Mutating an antibody Fv against a Caudoviricetes DNA binding protein

Target sequence: MTMQHSTAEKRKRAERLVENLPDMLTASEVMEFFRVSRTTVGEWLKNGSLPGSMKIGRDWRIPKTDIIDLAIKMYGNTEETGEED

Starting Fv, numbered sequentially along each of VH and VL: VH: EVQLVESGAEVKKPGASVKVSCKASGYTFTSASMHWVRQAPGQRLEWMGWIFPKYGVTKYSQKFQDRVTITRDTSASTAYMELSSLRSEDTAIYYCARDREIDDDDEDDDSIPFIEYWGQGTLVTVSS VL: QSALTQPASVSGSPGQSITISCTGTSSIYGGLDDLSWFQQHPGKAPKLMLYDVSKRASGVSSRFSGSKSGNTASLTISGLQAEDEADYYCSSLGNNNLDVFGGGTKLTVL

Folding the sequences together gives this model.
């Protein structure tokens, strides 16, 4: 079963999920949160999905606001699963 | 080396709550996520939720989100799962399980996070 | 409908090869690229066998191999031994960013 959510509702859900995250995240913290590979995070950094990010030496600093915006975009393509139902 | 030691078996009545602990050792507790997974007798593994201990961020299965609370105490290197409003159907073995650690310094490690280590399981029996 | 579908049981004789399938629905994120396999003997916690479809966990015999094609991942056990008799579970990330386990497959060694 697929539910459609308004952008405002998607943003509220995304903000609740990230509430306790720091203002800036490392690439590995993004990997943990989204359960994706380092290559996937690298693609997001290259294709502008995380536009406020800065590279300091080898380390990325990814703003929480980019994480919120990415989560909203992903929820636009995500179905709620009733797998246990 | 890595160990996840869960609290002892519990017997509860319907309507009560249970809080299972999972004490971690052999690694930096805040560096890896922890899952909770249960298994009723003769049944499949069932994912309940997840915590990233560094920040206390949680995710919950939709099935359990109204009754489960996952927490941690970083000073004790311990994760907790509390399940409330217990029913007989909640009789199960409850496992904690740790994701592999992600090393920020290893750019060549492209593995997706995966569950690597499991606790021994805690039997929770719900009966009148 | 489970998001990850496994056969309820498979069987084989010692020395044979067997394959256990795990088929994902549209509810699975990333096309099973993160697919893990776990072995569970009675009364024991699950043990990680494979991750990222085909990578063997530390200490796991090369008799265990993994692959995927389309929406179906496969665990293949060659040179089947009595101790391989166990339950096998696949797991992967769902589209809602929550983990999912398959229903499990009981392997019997005859």
């Amino acid at each position: 079963m697929t539910m459609q959510h308004s952008t405002a509702e998607k943003r509220k859900r995304a903000e609740r999920l990230v509430e306790n995250l720091p203002d800036m995240l490392t690439a590995s913290e993004v990997m943990e949160f989204f359960r994706v590979s380092r290559t996937t995070v690298g693609e997001w950094l290259k294709n502008g999905s995380l536009p406020g990010s800065m590279k300091i030496g080898r380390d990325w600093r990814i703003p929480k606001t980019d994480i919120i915006d990415l989560a909203i975009k992903m929820y636009g393509n995500t179905e709620e699963t009733g797998e246990e139902d | 080396e890595v160990q996840l030691v869960e609290s002892g078996a519990e017997v509860k009545k319907p309507g009560a709550s249970v809080k299972v602990s999972c004490k971690a050792s052999g690694y930096t507790f805040t560096s890896a996520s922890m899952h909770w997974v249960r298994q009723a007798p003769g049944q499949r593994l069932e994912w309940m939720g997840w915590i990233f201990p560094k920040y206390g961020v949680t995710k919950y299965s939709q099935k359990f989100q109204d009754r489960v609370t996952i927490t941690r105490d970083t000073s004790a290197s311990t994760a907790y799962m509390e399940l409330s409003s217990l029913r007989s159907e909640d009789t199960a073995i409850y496992y904690c399980a740790r994701d592999r650690e992600i090393d920020d310094d290893d750019e060549d490690d492209d593995s997706i996070p995966f569950i690597e280590y499991w606790g021994q399981g805690t039997l929770v029996t719900v009966s009148s | 409908q489970s998001a990850l579908t496994q056969p309820a049981s498979v069987s084989g004789s010692p020395g044979q090869s067997i394959t256990i399938s795990c088929t994902g629905t549209s509810s699975i994120y990333g096309g099973l690229d993160d697919l893990s396999w776990f072995q569970q003997h009675p009364g024991k916690a699950p043990k990680l066998m494979l991750y990222d479809v085909s990578k063997r966990a530390s200490g796991v015999s090369s008799r265990f191999s993994g692959s995927k094609s389309g929406n179906t991942a496969s665990l293949t056990i060659s040179g089947l031994q009595a101790e391989d008799e166990a339950d096998y579970y696949c797991s992967s990330l769902g589209n809602n960013n929550l983990d999912v386990f398959g229903g499990g497959t009981k392997l019997t060694v005859l």

Every structure here, and every gain, loss or lack of change, is computed rather than measured.

1. Problem: What happens when the starting design receives VH Y55G + VL D99N, in CDR-H2 and CDR-L3? Solution: The pair is predicted to be severely damaging. VH Y55 normally rests against target P22 and E29 and hydrogen-bonds to E29, while VL D99 forms a salt bridge with target R35. Glycine removes the ring and asparagine the charge, and no reliable binding arrangement emerges. Either loss could be responsible, and neither mutation is kept.

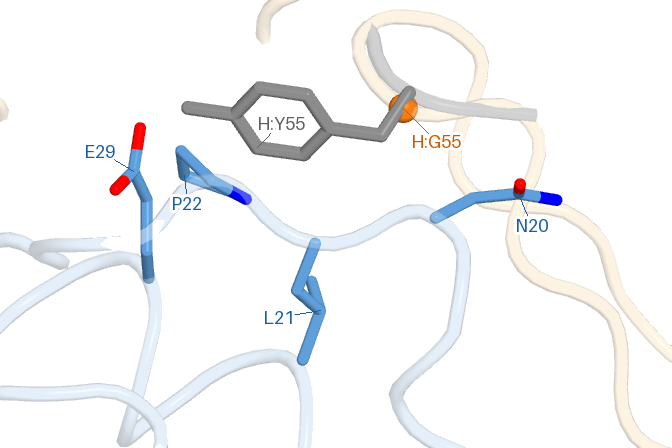
VH Y55G on the earlier pose near target N20, L21, P22 and E29, with the old side chain gray, the new orange and target residues blue. Dashes in these pictures mark polar contacts in a single prediction; the description keeps to bonds found in a majority of the models.

2. Problem: How does VH S33H + VH D105Q, in CDR-H1 and CDR-H3, compare with the starting design? Solution: The combination is predicted to be tolerated, without a gain. VH S33 hydrogen-bonds to target E32; the larger histidine bonds to that residue's backbone and lies against E32 and R35. VH position 105 gives up a marginal contact with target R58. The Fv shifts, bringing VH W50 against target F34 and R35 but costing VH Y55 and V57 some packing. These exchanges may cancel, and the starting design stays.

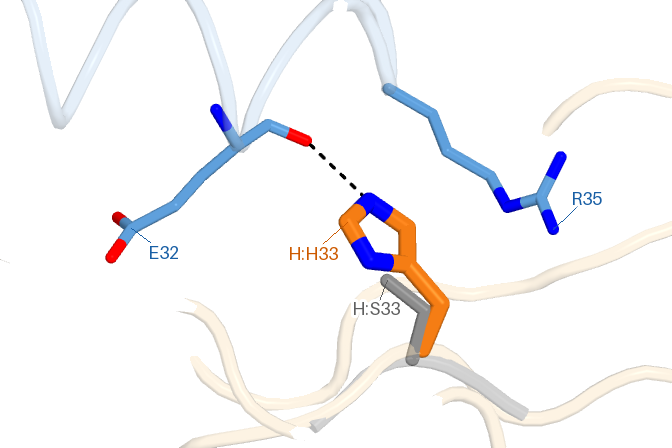
VH S33H beside target E32 and R35, with the old binder overlaid on the new pose.

3. Problem: What does VH R100L do in CDR-H3? Solution: It is predicted to impair binding greatly, leaving no dependable model of the complex. VH R100 only grazes target E32, so direct contacts do not explain the loss. Its positive charge may help organize this very acidic loop, a job leucine could not do. The arginine stays.

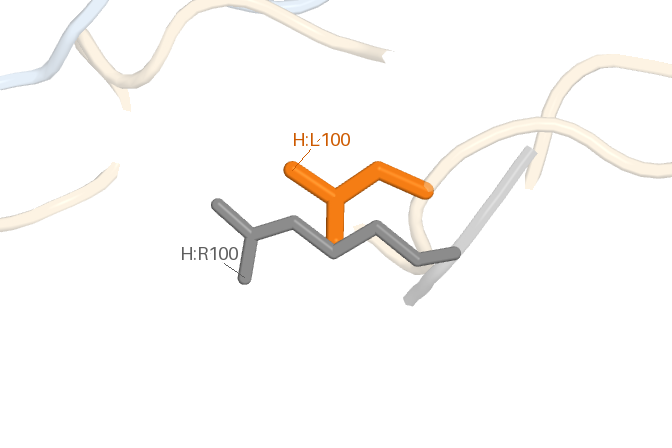
VH R100L on the earlier pose, with no target residue close enough to show.

4. Problem: How does the Fv fare with VH S33R + VH D110T, in CDR-H1 and CDR-H3? Solution: This candidate comes out far behind in the prediction, with no trustworthy placement on the target. Originally, VH S33 hydrogen-bonds to target E32, and VH D110 bonds to the backbone of target R38 and T39 and to the T39 side chain. Arginine may be too long for the first site, and threonine lacks the carboxylate used at the second. Their effects cannot be separated, and both are dropped.

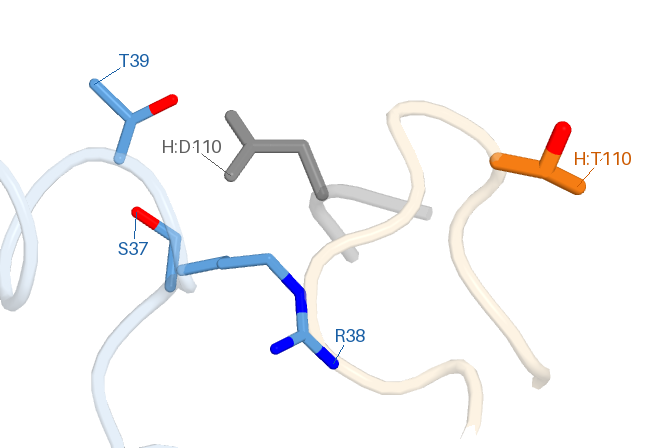
VH D110T on the earlier pose, near target S37, R38 and T39.

5. Problem: What follows from VH V57L + VH D109K, in CDR-H2 and CDR-H3? Solution: Together they are predicted to destabilize the complex severely, and its geometry becomes uncertain. VH V57 sits against target N20, L21 and F33, a largely hydrophobic patch where a longer side chain might not fit. VH D109 only brushes target R38, although lysine would put like charges near each other. This candidate alone cannot tell the explanations apart, and it is discarded.

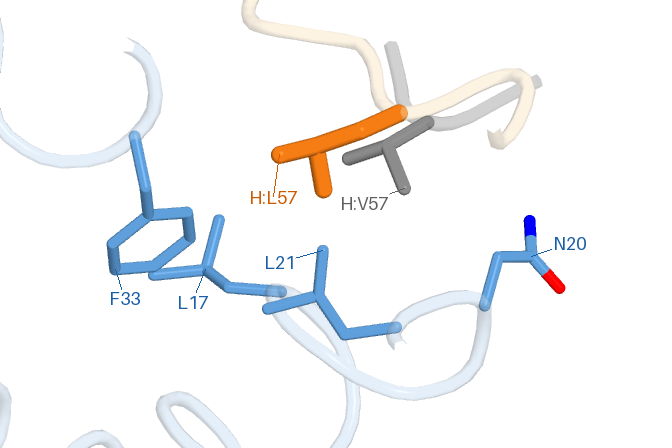
VH V57L with target L17, N20, L21 and F33.

6. Problem: What is the effect of VH P113E + VL N96Q, one in each CDR3? Solution: The prediction is that they are very harmful, with no convincing bound arrangement. In the starting design, VH P113 lies against target R35 and VL N96 against target T81. Glutamate might seem a good partner for arginine, but it removes proline's backbone restraint and adds charge to an already acidic loop. The longer glutamine may contribute too. Neither is retained.

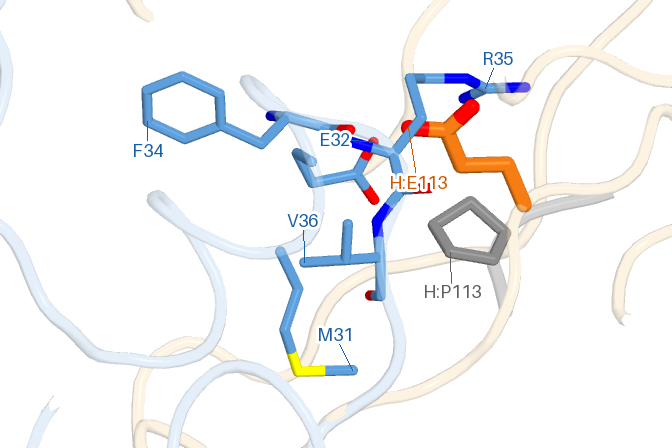
VH P113E on the earlier pose, among target M31, E32, F34, R35 and V36.

7. Problem: Where does VH K59T + VH D110N, in CDR-H2 and CDR-H3, leave the design? Solution: It comes out behind in the prediction. The shorter threonine loses the hydrogen bond from VH K59 to the backbone of target F33. VH N110 keeps the bonds to target R38 and T39 and adds one to S37, but has no charge. The Fv also shifts, and target R35 loses its hydrogen bond with VH H35 and its salt bridge with VL D99. Those losses plausibly outweigh the new bond, and the starting design remains the best design so far.

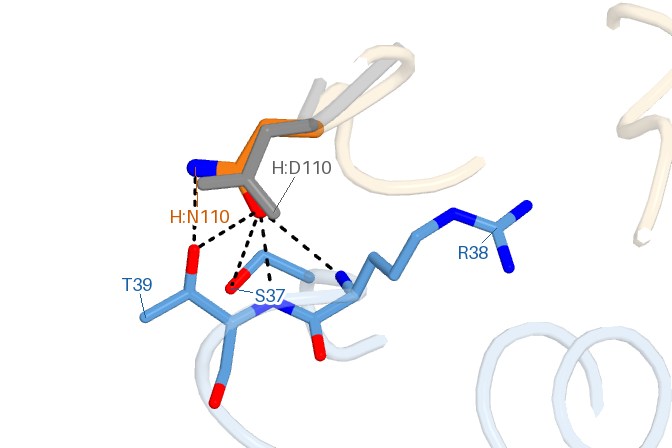
VH D110N beside target S37, R38 and T39.

8. Problem: Does VL I28L, in CDR-L1, make a difference? Solution: The swap is predicted to be harmless but no improvement. Neither of these similar hydrophobic residues holds a lasting contact with the target. Neighboring VL Y29 gains contact with target V36, while VH I102 loses contact with target S28. The mutation is not carried forward.

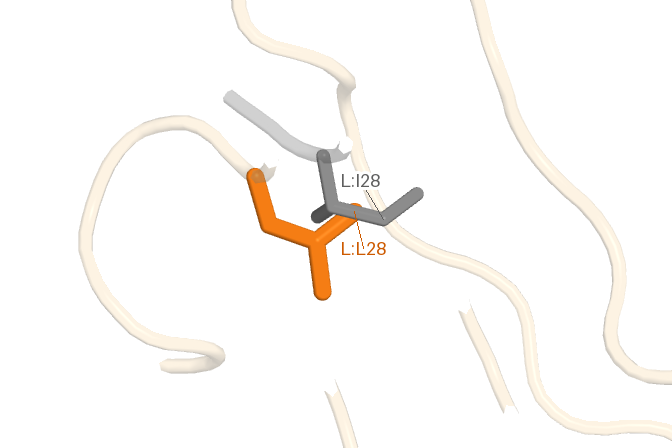
VL I28L, with no target residue near enough to draw.

9. Problem: What does VH V57R do by itself in CDR-H2? Solution: It is predicted to be highly damaging, and the Fv finds no reliable position. A long, charged side chain replaces the compact valine that fits against target N20, L21 and F33. Together with candidate 5, this suggests that the patch has little room for anything larger. Valine stays.

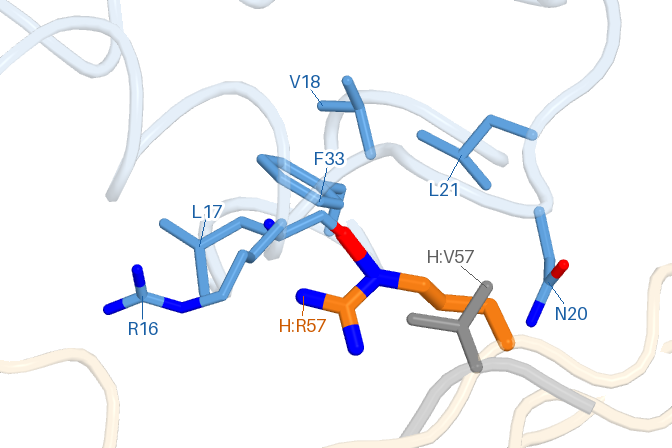
VH V57R among target R16, L17, V18, N20, L21 and F33.

10. Problem: How does VH D110H perform in CDR-H3? Solution: This mutation is predicted to impair binding. Histidine still hydrogen-bonds to target T39 but loses aspartate's bonds to the backbone of R38 and T39. VH I102, I112 and P113 also lose packing, although VH W50 gains some. A small carboxylate probably suits these backbone NH groups and the nearby arginine best, consistent with the threonine and asparagine candidates. Aspartate is kept.

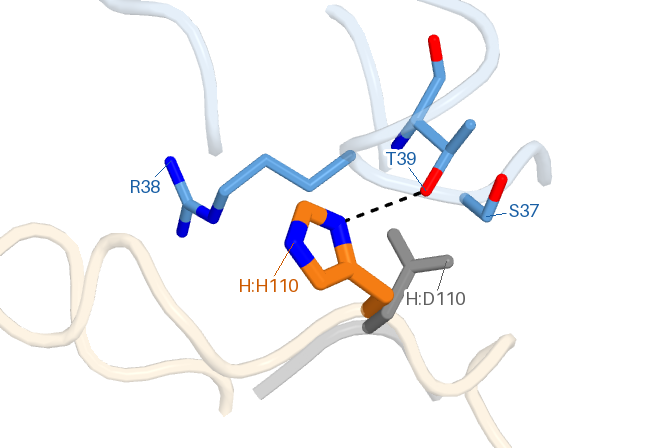
VH D110H next to target S37, R38 and T39.

11. Problem: What comes of VH Y55I + VH D109K, in CDR-H2 and CDR-H3? Solution: The pair is predicted to be tolerated, about level with the starting design, which stays. Isoleucine preserves the packing of VH Y55 against target P22 and E29 without its hydrogen bond, so bulk may matter more than the hydroxyl. VH K109 makes no persistent target contact. Because lysine is accepted here, VH V57L becomes the likelier cause of the loss in candidate 5.

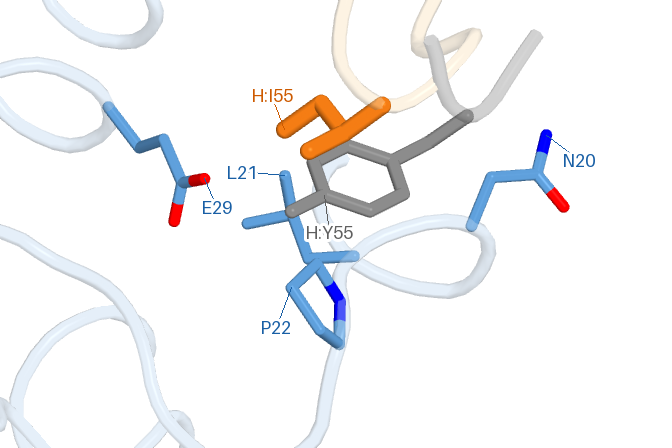
VH Y55I near target N20, L21, P22 and E29.

12. Problem: What happens with VH I112A in CDR-H3? Solution: The mutation is predicted to be advantageous. Isoleucine spans target R35, V36 and S37, whereas alanine touches only V36. Elsewhere, VL N97 gains hydrogen bonds to target Y75 and the backbone of F34, while VH I102 loses contact with target S28. The smaller side chain may let the neighboring loops settle more comfortably. This becomes the best design so far.

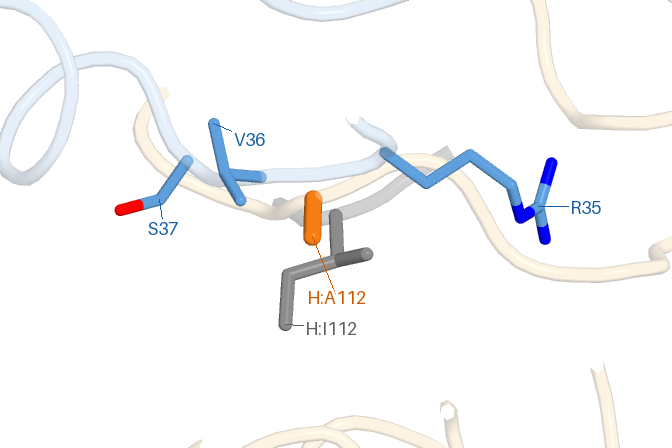
VH I112A beside target R35, V36 and S37.

13. Problem: With VH I112A in place, what does VH G56K + VH I102G do in CDR-H2 and CDR-H3? Solution: It is predicted to destabilize the complex substantially. Glycine removes the packing of VH I102 against target M31 and E32. VH position 56 goes from a glancing contact with target N20 to a hydrogen bond through its own backbone, but VH V57 loses its contact with N20. Lost hydrophobic cover or an altered CDR-H2 turn could each explain the drop. Both mutations are set aside.

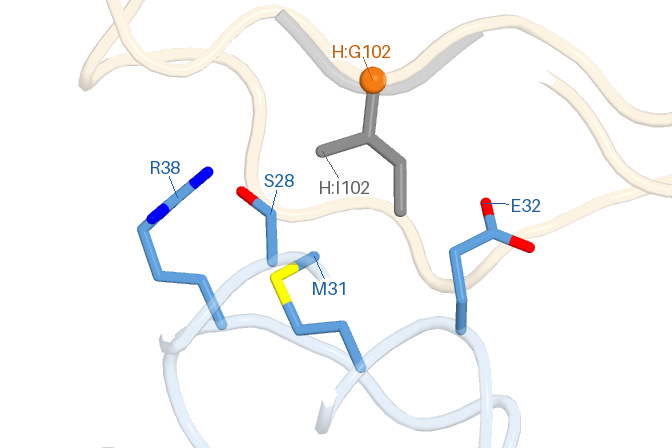
VH I102G with target S28, M31, E32 and R38.

14. Problem: How does adding VH F52L + VL Y29R, in CDR-H2 and CDR-L1, affect the best design so far? Solution: The candidate comes out ahead in the prediction. VL R29 trades tyrosine's contact with target M74 for a hydrogen bond to the backbone of target R35. VH L52 keeps phenylalanine's contact with target E32 but not E29, and VH W50 reaches target F33. VH S33 loses its bond to target E32, but that glutamate also escapes a close approach to the like-charged VH D99. The new bond and reduced repulsion may both help. The pair is carried forward, with neither mutation credited alone.

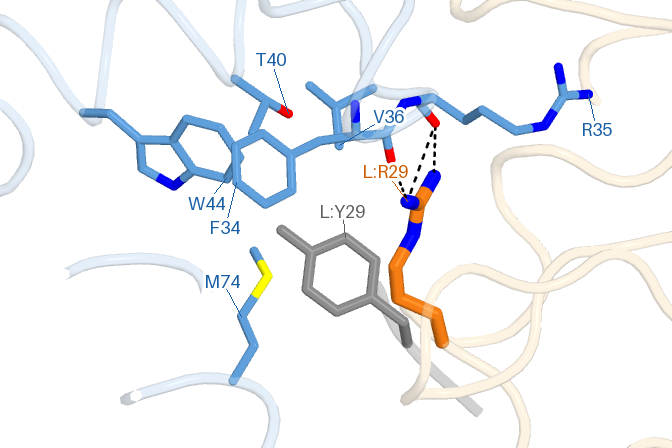
VL Y29R among target F34, R35, V36, T40, W44 and M74.

15. Problem: What results from VH L52F + VH P53T, adjacent in CDR-H2, on top of candidate 14? Solution: These mutations are predicted to improve binding. The restored phenylalanine now lies against target L21, E29, E32 and F33, more broadly than at the start, and VH S33 again hydrogen-bonds to target E32. Neither proline nor threonine at VH position 53 keeps contact with the target. Threonine may free the loop to seat the ring better, but its effect is not isolated. This is now the best design so far.

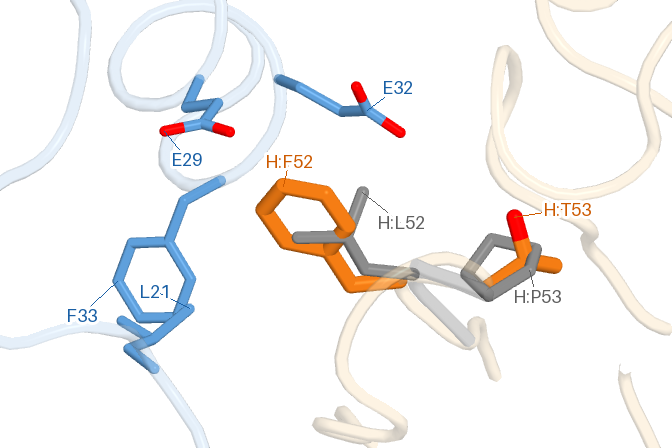
VH L52F + VH P53T near target L21, E29, E32 and F33.

16. Problem: How does VL G94D + VL N96S, both in CDR-L3, compare with candidate 15? Solution: The pair is predicted to be harmless, with no clear benefit. VL position 94 has no stable target contact before or after. VL N96 only skims target Y75 and T78, whereas serine hydrogen-bonds to T78. VL N97 gains a bond to the backbone of target F34, but VH P113 loses its backbone bond to target R35, which may offset the gains. Neither mutation is kept.

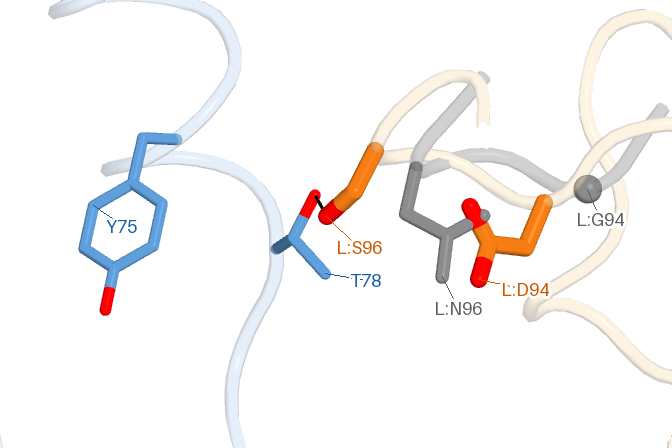
VL N96S + VL G94D with target Y75 and T78.

The best design overall is candidate 15, which carries VH P53T + VH I112A + VL Y29R and comes out far ahead of the starting design in a confidently predicted complex.

Final Fv: VH: EVQLVESGAEVKKPGASVKVSCKASGYTFTSASMHWVRQAPGQRLEWMGWIFTKYGVTKYSQKFQDRVTITRDTSASTAYMELSSLRSEDTAIYYCARDREIDDDDEDDDSAPFIEYWGQGTLVTVSS VL: QSALTQPASVSGSPGQSITISCTGTSSIRGGLDDLSWFQQHPGKAPKLMLYDVSKRASGVSSRFSGSKSGNTASLTISGLQAEDEADYYCSSLGNNNLDVFGGGTKLTVL

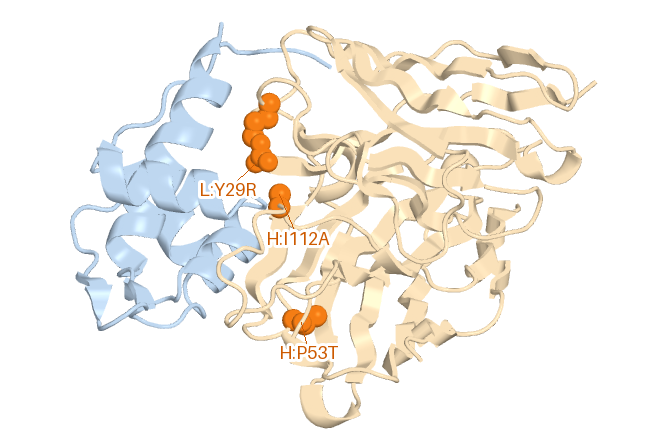
The whole final complex, with the target pale blue, the binder pale orange and side chains that differ from the start as orange spheres.

Against the target patch around L21, P22 and F33, the predictions favor hydrophobic shape matching: an aromatic ring at VH 52, a bulky side chain at VH 55 and compact valine at VH 57. VH I102 covers target M31. Polar partners complete the interface, with VH S33 meeting target E32, VH K54 meeting E29 and VH K59 meeting the F33 backbone. Target R35 is held by VH H35, VH D99 and VL D99, with VH P113 alongside.

The predictions also favor aspartate at VH 110 for the backbone of target R38 and T39, and small alanine at VH 112 beside target V36. Arginine at VL 29, reaching the backbone of target F34 and R35, and threonine at VH 53 are supported only in combination with other mutations. The models argue against enlarging VH V57, replacing VH D110 or exchanging VH R100 for leucine, and more tentatively against glycine at VH 55 or 102 and against disturbing the partners of target R35.